Fitting a minibinder to a CopY family transcriptional regulator

The site on this CopY family transcriptional regulator, from unclassified Acidobacteriota, poses a problem of mixed chemistry. Its helices expose leucine, valine, isoleucine and alanine side chains, bordered by glutamates, arginines and amides. A binder has to cover the greasy surface while accommodating its polar neighbours, which are costly to separate from water. All structures and effects on binding here are computed estimates, untested by experiment.

Target sequence: MLTGLWGARWRRAGDPLDGTLGSLERAVMAVVWEQPEVTVRDVHARLTRSVAYTTVMTTLDRLYKKGLVQRTRIGRAFVYSAAQTREELEAAVAGGVLRGLLTNGSGAALPILSNLVEAVGRQDGAVDLLNELEKIVRDKRERMERERKDPS

Starting binder, 89 residues: SEEEFVEGGFAFLTDFFISVRRRLRAELREAEASGDPARIERARRKNRAFSKLYKIFVDFVGNQAEWLRRQGSPFYPRHAALHRALLAQ

In silico complex, binder last:
Amino acid sequence: MLTGLWGARWRRAGDPLDGTLGSLERAVMAVVWEQPEVTVRDVHARLTRSVAYTTVMTTLDRLYKKGLVQRTRIGRAFVYSAAQTREELEAAVAGGVLRGLLTNGSGAALPILSNLVEAVGRQDGAVDLLNELEKIVRDKRERMERERKDPS
Amino acid sequence: SEEEFVEGGFAFLTDFFISVRRRLRAELREAEASGDPARIERARRKNRAFSKLYKIFVDFVGNQAEWLRRQGSPFYPRHAALHRALLAQ
């Protein structure tokens, strides 16, 4: 759901993750980001909200299926850790918003892209930045060529 | 509408860039207070790298507002306000 910003209203709240994660999911991730590794019991003990142990377990499972946490089985229990830092997730959400602006199929997409490219071109060292952009585009095109030849 | 969707995206991104800039500046102040040279240098590097992106984004929002002005769009004032908010940081 990190890429699922289409159909959701963008929020101007102070939390970039509000439109991506539900309230309980955000609270659980806050605990996960504070510790290197956590169990369901650790998260349940740290939450300030009164929720059932099984609700925490279900929430961590949902976050795992979304790719936001990783887990390793130790004995009969899972130990969870964040797949990304908070900053990395926030950047991914922002990147998704930008992608939505540029690829929404709207008549405004090309002007928006042009406005971005112009802004990049005004920077000192713009050639280096444009070279990096070219590399990113080339790598993406090559990946698309491989996927077209070998569809799963 | 399409224009509301676009304004919402720019508003979201504006809040994101302002938020990150504030956080990185606070991080640098804390690092400086700690006196740890390695921590200070890491915070300075982050701030320098993000400042480049911030400048690009400011110009991006300004370009978008100007394009809307030339089109006579009723959404121009909203985008101009986002640009002003970025410049005030």
């Amino acid at each position: 759901m990190l890429t699922g910003l289409w159909g959701a209203r963008w929020r101007r709240a102070g939390d970039p993750l509000d439109g991506t994660l539900g309230s309980l999911e955000r609270a659980v991730m806050a605990v996960v980001w504070e510790q290197p590794e956590v169990t369901v019991r650790d998260v349940h003990a740290r939450l300030t909200r009164s929720v059932a142990y099984t609700t925490v377990m279900t929430t961590l499972d949902r976050l795992y299926k979304k790719g936001l946490v990783q887990r390793t089985r130790i004995g009969r229990a899972f130990v969870y850790s964040a797949a990304q830092t908070r900053e990395e997730l926030e950047a991914a959400v922002a990147g998704g918003v930008l992608r939505g602006l540029l690829t929404n199929g709207s008549g405004a997409a090309l002007p928006i892209l042009s406005n971005l490219v112009e802004a990049v071109g005004r920077q000192d060292g713009a050639v280096d930045l444009l070279n990096e952009l070219e590399k990113i585009v080339r790598d993406k095109r090559e990946r698309m060529e491989r996927e077209r030849k070998d569809p799963s | 509408s399409e224009e509301e969707f676009v304004e919402g995206g720019f508003a979201f991104l504006t809040d994101f860039f302002i938020s990150v800039r504030r956080r990185l500046r606070a991080e640098l102040r804390e690092a400086e207070a700690s006196g740890d040279p390695a921590r200070i240098e890491r915070a300075r590097r982050k701030n320098r790298a993000f400042s480049k992106l911030y400048k690009i984004f400011v110009d991006f929002v300004g370009n978008q507002a100007e394009w809307l002005r030339r089109q006579g769009s009723p959404f121009y004032p909203r985008h101009a306000a986002l640009h002003r908010a970025l410049l005030a940081q």

The binder meets the target with two helices. On the first, Phe5, Val6, Phe10, Phe12, Leu13 and Phe16 lie along a surface that includes the target's Ala94, Val97 and Leu101. On the second, Ile56, Phe60, Asn63, Gln64 and Trp67 follow the target from Pro111 to Gln123. Each round edits the baseline, the best design so far. Edited residues always belong to the binder, and the partners they contact belong to the target.

The first round puts isoleucine in place of Gln64, and the result is a much poorer predicted binder. Gln64 hydrogen-bonds to the target's Asn115, which a hydrocarbon side chain cannot do. The variant has no reliable modelled placement, so the lost bond is a likely explanation, though not a demonstrated one. The edit is dropped.

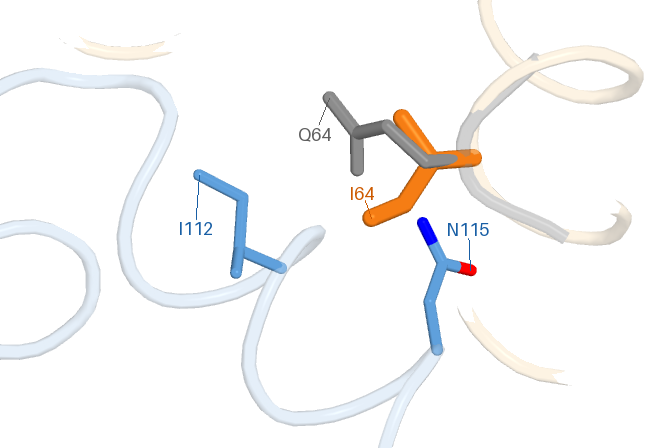
Isoleucine in place of Gln64, overlaid on the earlier pose near Ile112 and Asn115, with the old side chain gray, the new one orange and target residues blue. In every panel, a dashed line is a polar contact in that particular model; the discussion ignores those that don't recur across predictions.

Round two combines tyrosine in place of Phe5, leucine in place of Val6 and glutamate in place of Asp15, for a predicted loss. In the baseline, Phe5 rests against the target's Trp6, Trp10 and Asn104, Val6 touches Leu101 and Ile112, and Asp15 has no steady partner. An added hydroxyl or a longer branch might disturb that fit, but the variant's position is too uncertain to tell. The baseline stays.

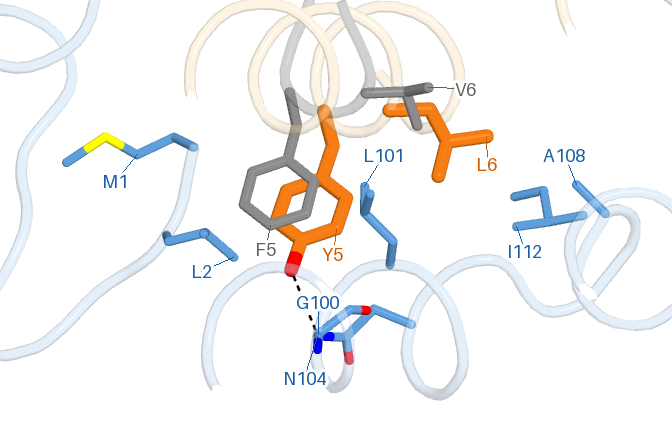
Tyrosine in place of Phe5 and leucine in place of Val6, near the target's Gly100, Leu101, Asn104 and Ile112.

With isoleucine in place of Asn63 in round three, the modelled interaction gets stronger. Asparagine hydrogen-bonds to the target's Arg122 and the backbone of Asn115. Isoleucine gives up those bonds and lies against Asn115, Glu118, Ala119 and Arg122. Even charged side chains have hydrocarbon stems, and covering these along with the alanine probably pays for the exchange. The binder's Asp59 loses its salt bridge to Arg122, while its Phe16 and Ser19 gain contact with the target's Pro16. This design becomes the baseline.

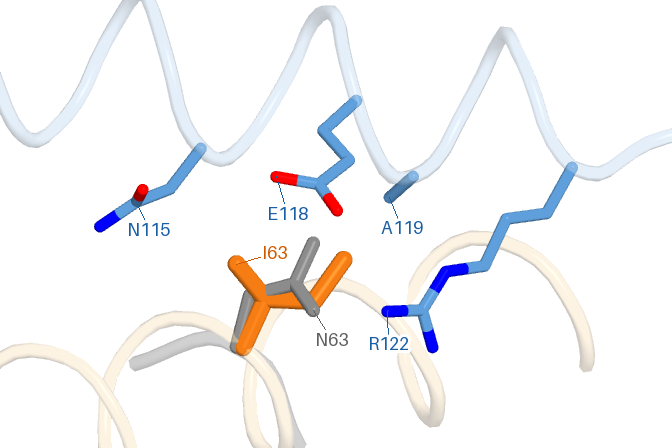
Isoleucine in place of Asn63, with the target's Asn115, Glu118, Ala119 and Arg122.

Round four brings asparagine in place of Asp15, leucine in place of Phe16 and threonine in place of Val20, and comes out ahead in the prediction. Position 15 gives up the salt bridge it makes with the target's Arg12 in this baseline. Leu16 keeps Glu90 and Ala94 but leaves Pro16. Position 20 moves from Pro16 to Glu90, forming a hydrogen bond. Threonine resembles valine in shape but carries a hydroxyl, which suits a carboxylate neighbour. No single edit can take the credit, and all three are carried forward.

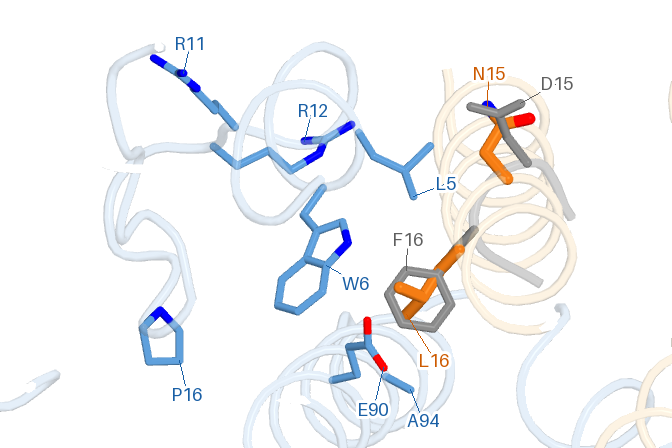
Leucine in place of Phe16 and asparagine in place of Asp15, near the target's Arg12, Pro16, Glu90 and Ala94.

In round five, tyrosine in place of Glu7, lysine in place of Ala49 and alanine in place of Asp59 leave predicted binding about level. Positions 7 and 49 have no lasting target contact before or after. Ala59 still touches Ala119 but no longer reaches Arg122. The baseline is unchanged.

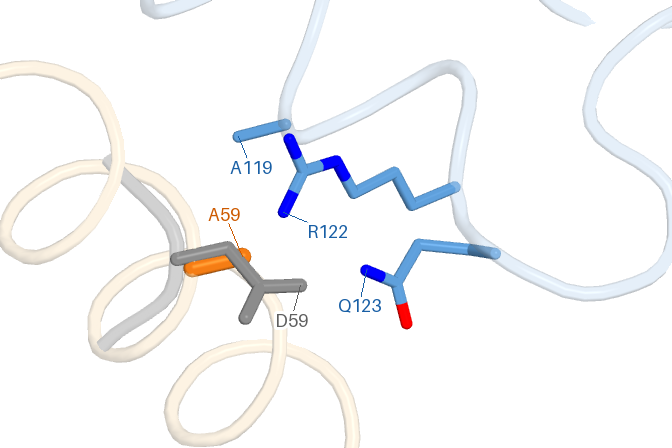
Alanine in place of Asp59, beside the target's Ala119, Arg122 and Gln123.

Round six tries phenylalanine in place of Glu7, histidine in place of Leu13 and phenylalanine in place of Trp67. It falls far behind in the prediction, and the binder docks differently. Position 13 leaves Ala94 and Val97 for Leu110 and a hydrogen bond to Ser114. Position 67 leaves Pro111 for Thr103 through Gly105, Lys140 and Met144, while position 7 remains unengaged. Polar histidine may be a poor match for leucine's greasy seat, though it is not tested alone. None of these edits is kept.

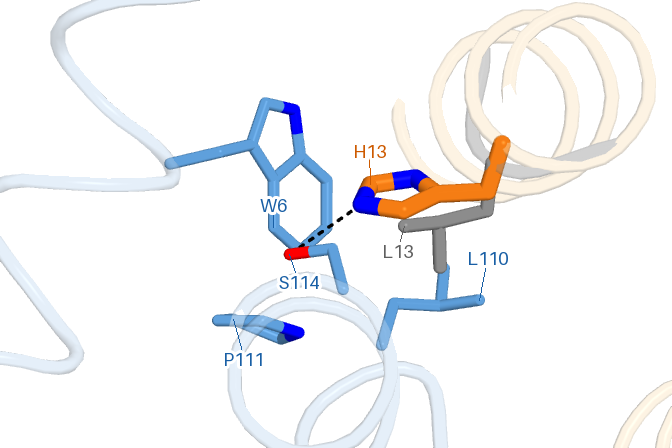
Histidine in place of Leu13, with the old binder overlaid on the new pose near the target's Leu110, Pro111 and Ser114.

Serine in place of Phe5, phenylalanine in place of Val6 and lysine in place of Leu16 give a large predicted loss in round seven. No dependable pose emerges. The edits remove a ring from the target's Gly100 and Asn104, add bulk against Leu101 and Ile112, and put a charge where leucine meets Glu90 and Ala94. Any of these could be responsible, and the baseline holds.

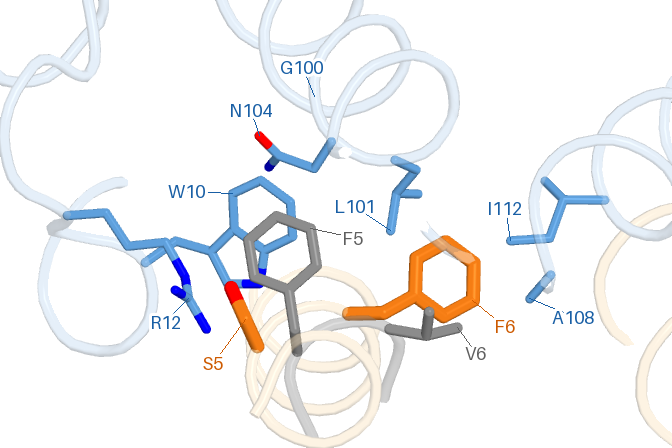
Phenylalanine in place of Val6 and serine in place of Phe5, overlaid on the earlier pose near the target's Gly100, Leu101, Asn104 and Ile112.

Round eight has tyrosine in place of both Phe5 and Phe10, and leucine in place of both Phe60 and Ile63. The modelled interaction gets much weaker, with no clear docking position. Phe10 lies on the target's Leu101 and Ile112, where a hydroxyl may lack a partner. Phe60 spans Leu98, Ile112, Asn115 and Leu116, which leucine may cover less fully. Modest substitutions could add up when both helices change at once. The set is discarded.

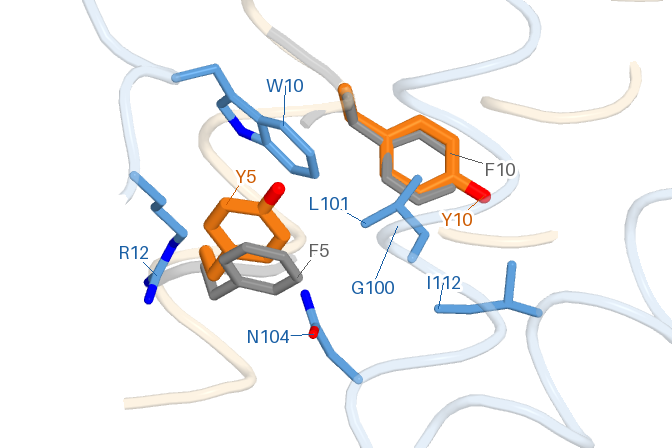
Tyrosine in place of Phe5 and Phe10, overlaid on the earlier pose near the target's Gly100, Leu101, Asn104 and Ile112.

Round nine, with isoleucine in place of both Leu13 and Lys46 and valine in place of Ile63, yields a far poorer predicted binder. Ile46 cannot make lysine's salt bridge to the target's Glu87. The other edits change the branching against Ala94 and Val97 and shorten the side chain facing Ala119. The variant cannot be placed with confidence, so the cause stays open and the baseline stands.

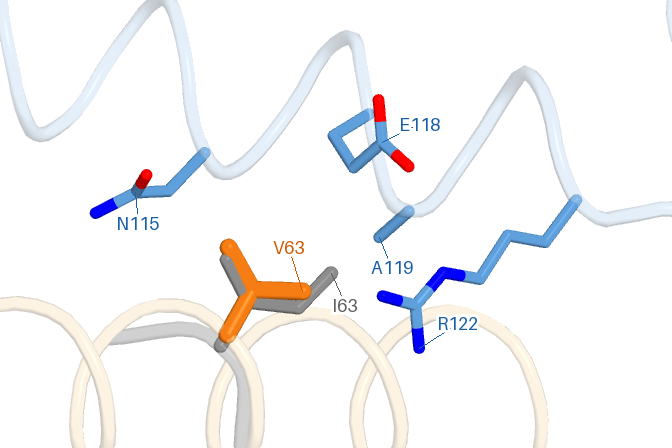
Valine in place of Ile63, overlaid on the earlier pose by the target's Asn115, Glu118, Ala119 and Arg122.

Round ten puts threonine in place of both Asn15 and Leu16, phenylalanine in place of Ile56 and valine in place of Ile63. The predicted loss is large, and the binder shifts. Phe56 adds the target's Leu116 to Ala119, Val120 and Gln123, but Val63 loses Ala119 and Arg122, and neither new threonine holds a contact. The binder's Phe10 also leaves Ile112, and Thr20 leaves Glu90. Extra packing at one spot seems unable to offset a looser fit elsewhere, and the edits are dropped.

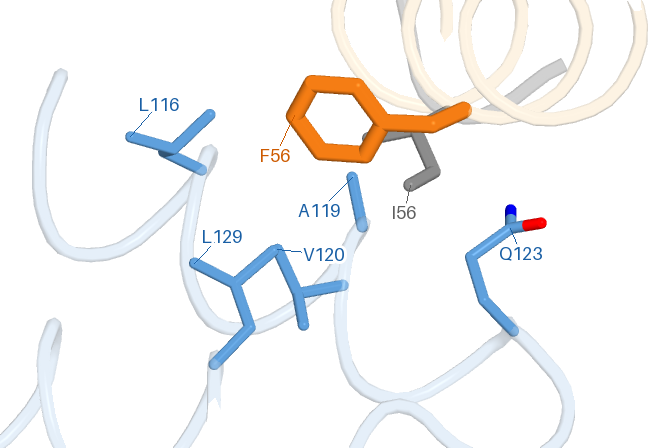
Phenylalanine in place of Ile56, among the target's Leu116, Ala119, Val120 and Gln123.

In round eleven, valine in place of Thr20, leucine in place of Phe60 and phenylalanine in place of Trp67 come out far behind in the prediction. Valine lacks the hydroxyl that bonds to the target's Glu90, and the other edits shrink the side chains over Leu116 and Pro111. Without a trustworthy pose, these remain possible causes. The baseline is retained.

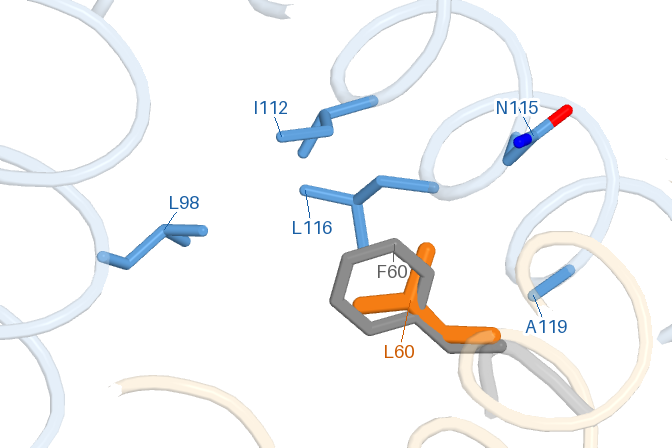
Leucine in place of Phe60, overlaid on the earlier pose near the target's Leu98, Ile112, Asn115 and Leu116.

Round twelve tests alanine in place of Asp59 alone, and the modelled interaction weakens sharply. Aspartate sits against the target's Ala119 and Arg122, while the variant finds no settled position. Yet the same edit, with two companions, makes little difference in round five. The contacts do not explain the discrepancy, so it would be unsafe to call this charge essential. Asp59 stays.

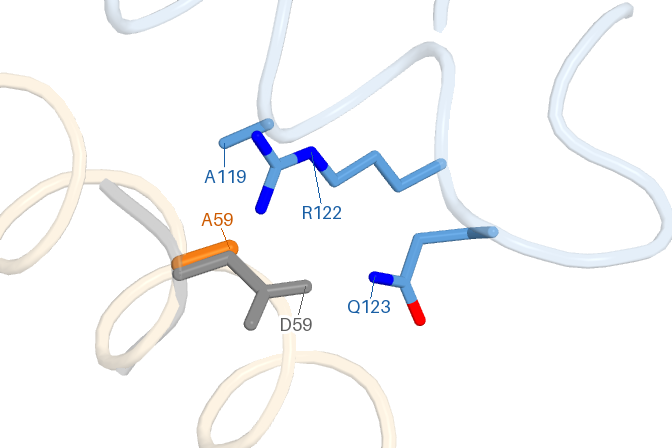
Alanine in place of Asp59, overlaid on the earlier pose beside the target's Ala119, Arg122 and Gln123.

Glutamate in place of Thr20 makes a poorer predicted binder in round thirteen. The hydrogen bond to the target's Glu90 gives way to neighbouring negative charges, and the binder's Leu16 also loses touch with Glu90. Repulsion is the likely cause, even though the binder's Glu27 is no longer close to the like charge of Glu87. Threonine is kept.

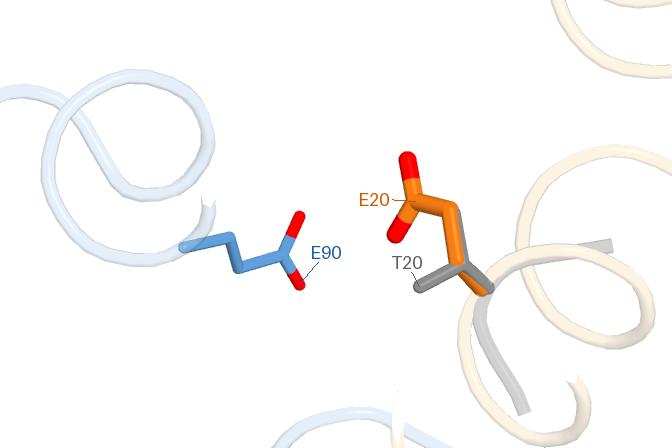
Glutamate in place of Thr20, next to the target's Glu90.

Round fourteen combines aspartate in place of Phe12, glycine in place of Ser19, lysine in place of Ala49 and alanine in place of Leu53, for a predicted gain. Asp12 keeps the target's Val97 but gives up Trp6 and Val93. Gly19 grazes Gly14 and Pro16, while positions 49 and 53 still lack steady partners. The binder's Leu16 picks up Val93, and both it and Thr20 stop packing against Glu90, though the hydrogen bond survives. Smaller side chains may let the helix settle differently, but the contacts offer no clear explanation. All four edits enter the baseline.

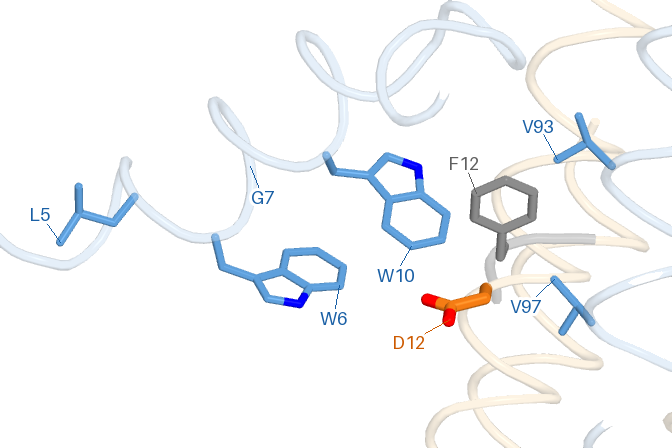
Aspartate in place of Phe12, near the target's Trp6, Trp10, Val93 and Val97.

Round fifteen puts glycine in place of Phe10, and predicted binding drops steeply. The ring covers the target's Leu101 and Ile112, whereas glycine only brushes Leu101. The binder's Glu2 also loses its hydrogen bonds to Ser106 and the Ala108 backbone. Removing the ring probably leaves a hollow, and glycine's flexibility may loosen this end of the helix. Phe10 remains.

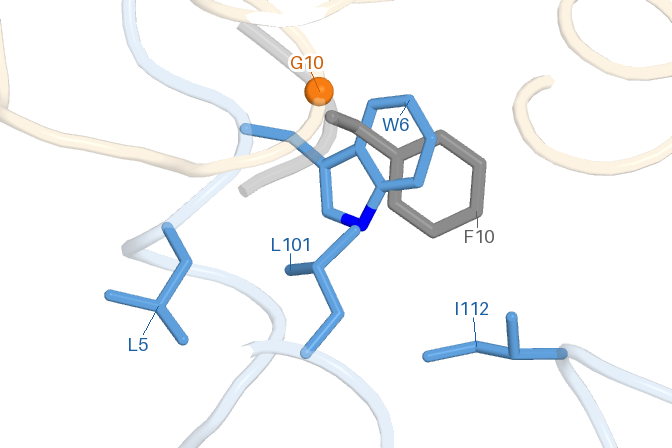
Glycine in place of Phe10, near the target's Leu101 and Ile112.

With lysine in place of Arg23, round sixteen lands far behind in the prediction. Arginine forms salt bridges with the target's Glu87 and Glu90 and lies against Arg86. Lysine keeps only the bridge to Glu90, while still sitting near the positive charge of Arg86. Arginine's broad guanidinium group can apparently span the glutamates in a way that lysine's compact amine cannot. The edit is dropped.

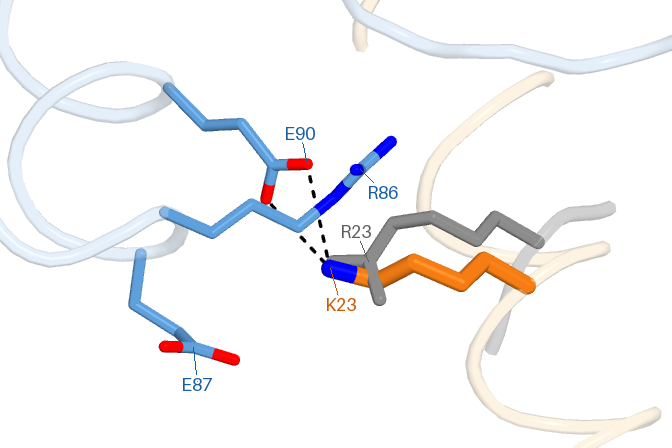
Lysine in place of Arg23, with the target's Arg86, Glu87 and Glu90.

The best design overall comes from round fourteen, a far better predicted binder than the start, with a confidently modelled interface. It carries Asp12, Asn15, Leu16, Gly19, Thr20, Lys49, Ala53 and Ile63.

Final sequence: SEEEFVEGGFADLTNLFIGTRRRLRAELREAEASGDPARIERARRKNRKFSKAYKIFVDFVGIQAEWLRRQGSPFYPRHAALHRALLAQ

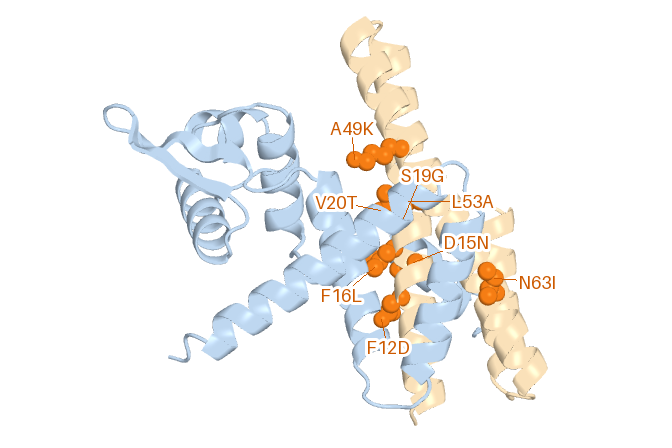
The final complex, with the target pale blue, the binder pale orange and side chains that differ from the start as orange spheres.

The predictions favor a hydrophobic core with carefully matched polar edges. On the binder's first helix, Phe10 and Val6 cover the target's Leu101 and Ile112, Phe5 lies on Gly100, Leu101 and Asn104, and Leu13 and Leu16 cover the Val93 to Val97 stretch. Position 12 can do without a ring. On the second helix, Ile56, Phe60 and Trp67 supply nonpolar bulk along Pro111 to Val120, and position 63 does better with isoleucine than asparagine. At the edges, the models favor Gln64 facing the target's Asn115, Arg23 spanning Glu87 and Glu90, and a hydroxyl at position 20. The binder's Glu2 and Lys46 add bonds to Ser106 and Glu87, and Asp59 is worth keeping despite mixed evidence.

The clearest things to avoid, by these predictions, are stripping the side chain from position 10, making position 64 hydrophobic, shortening Arg23 to lysine and placing an acid beside the target's Glu90. Changes at binder positions 5, 6, 13, 60 and 67 also call for caution, though they fare poorly only in combinations and are never tested alone.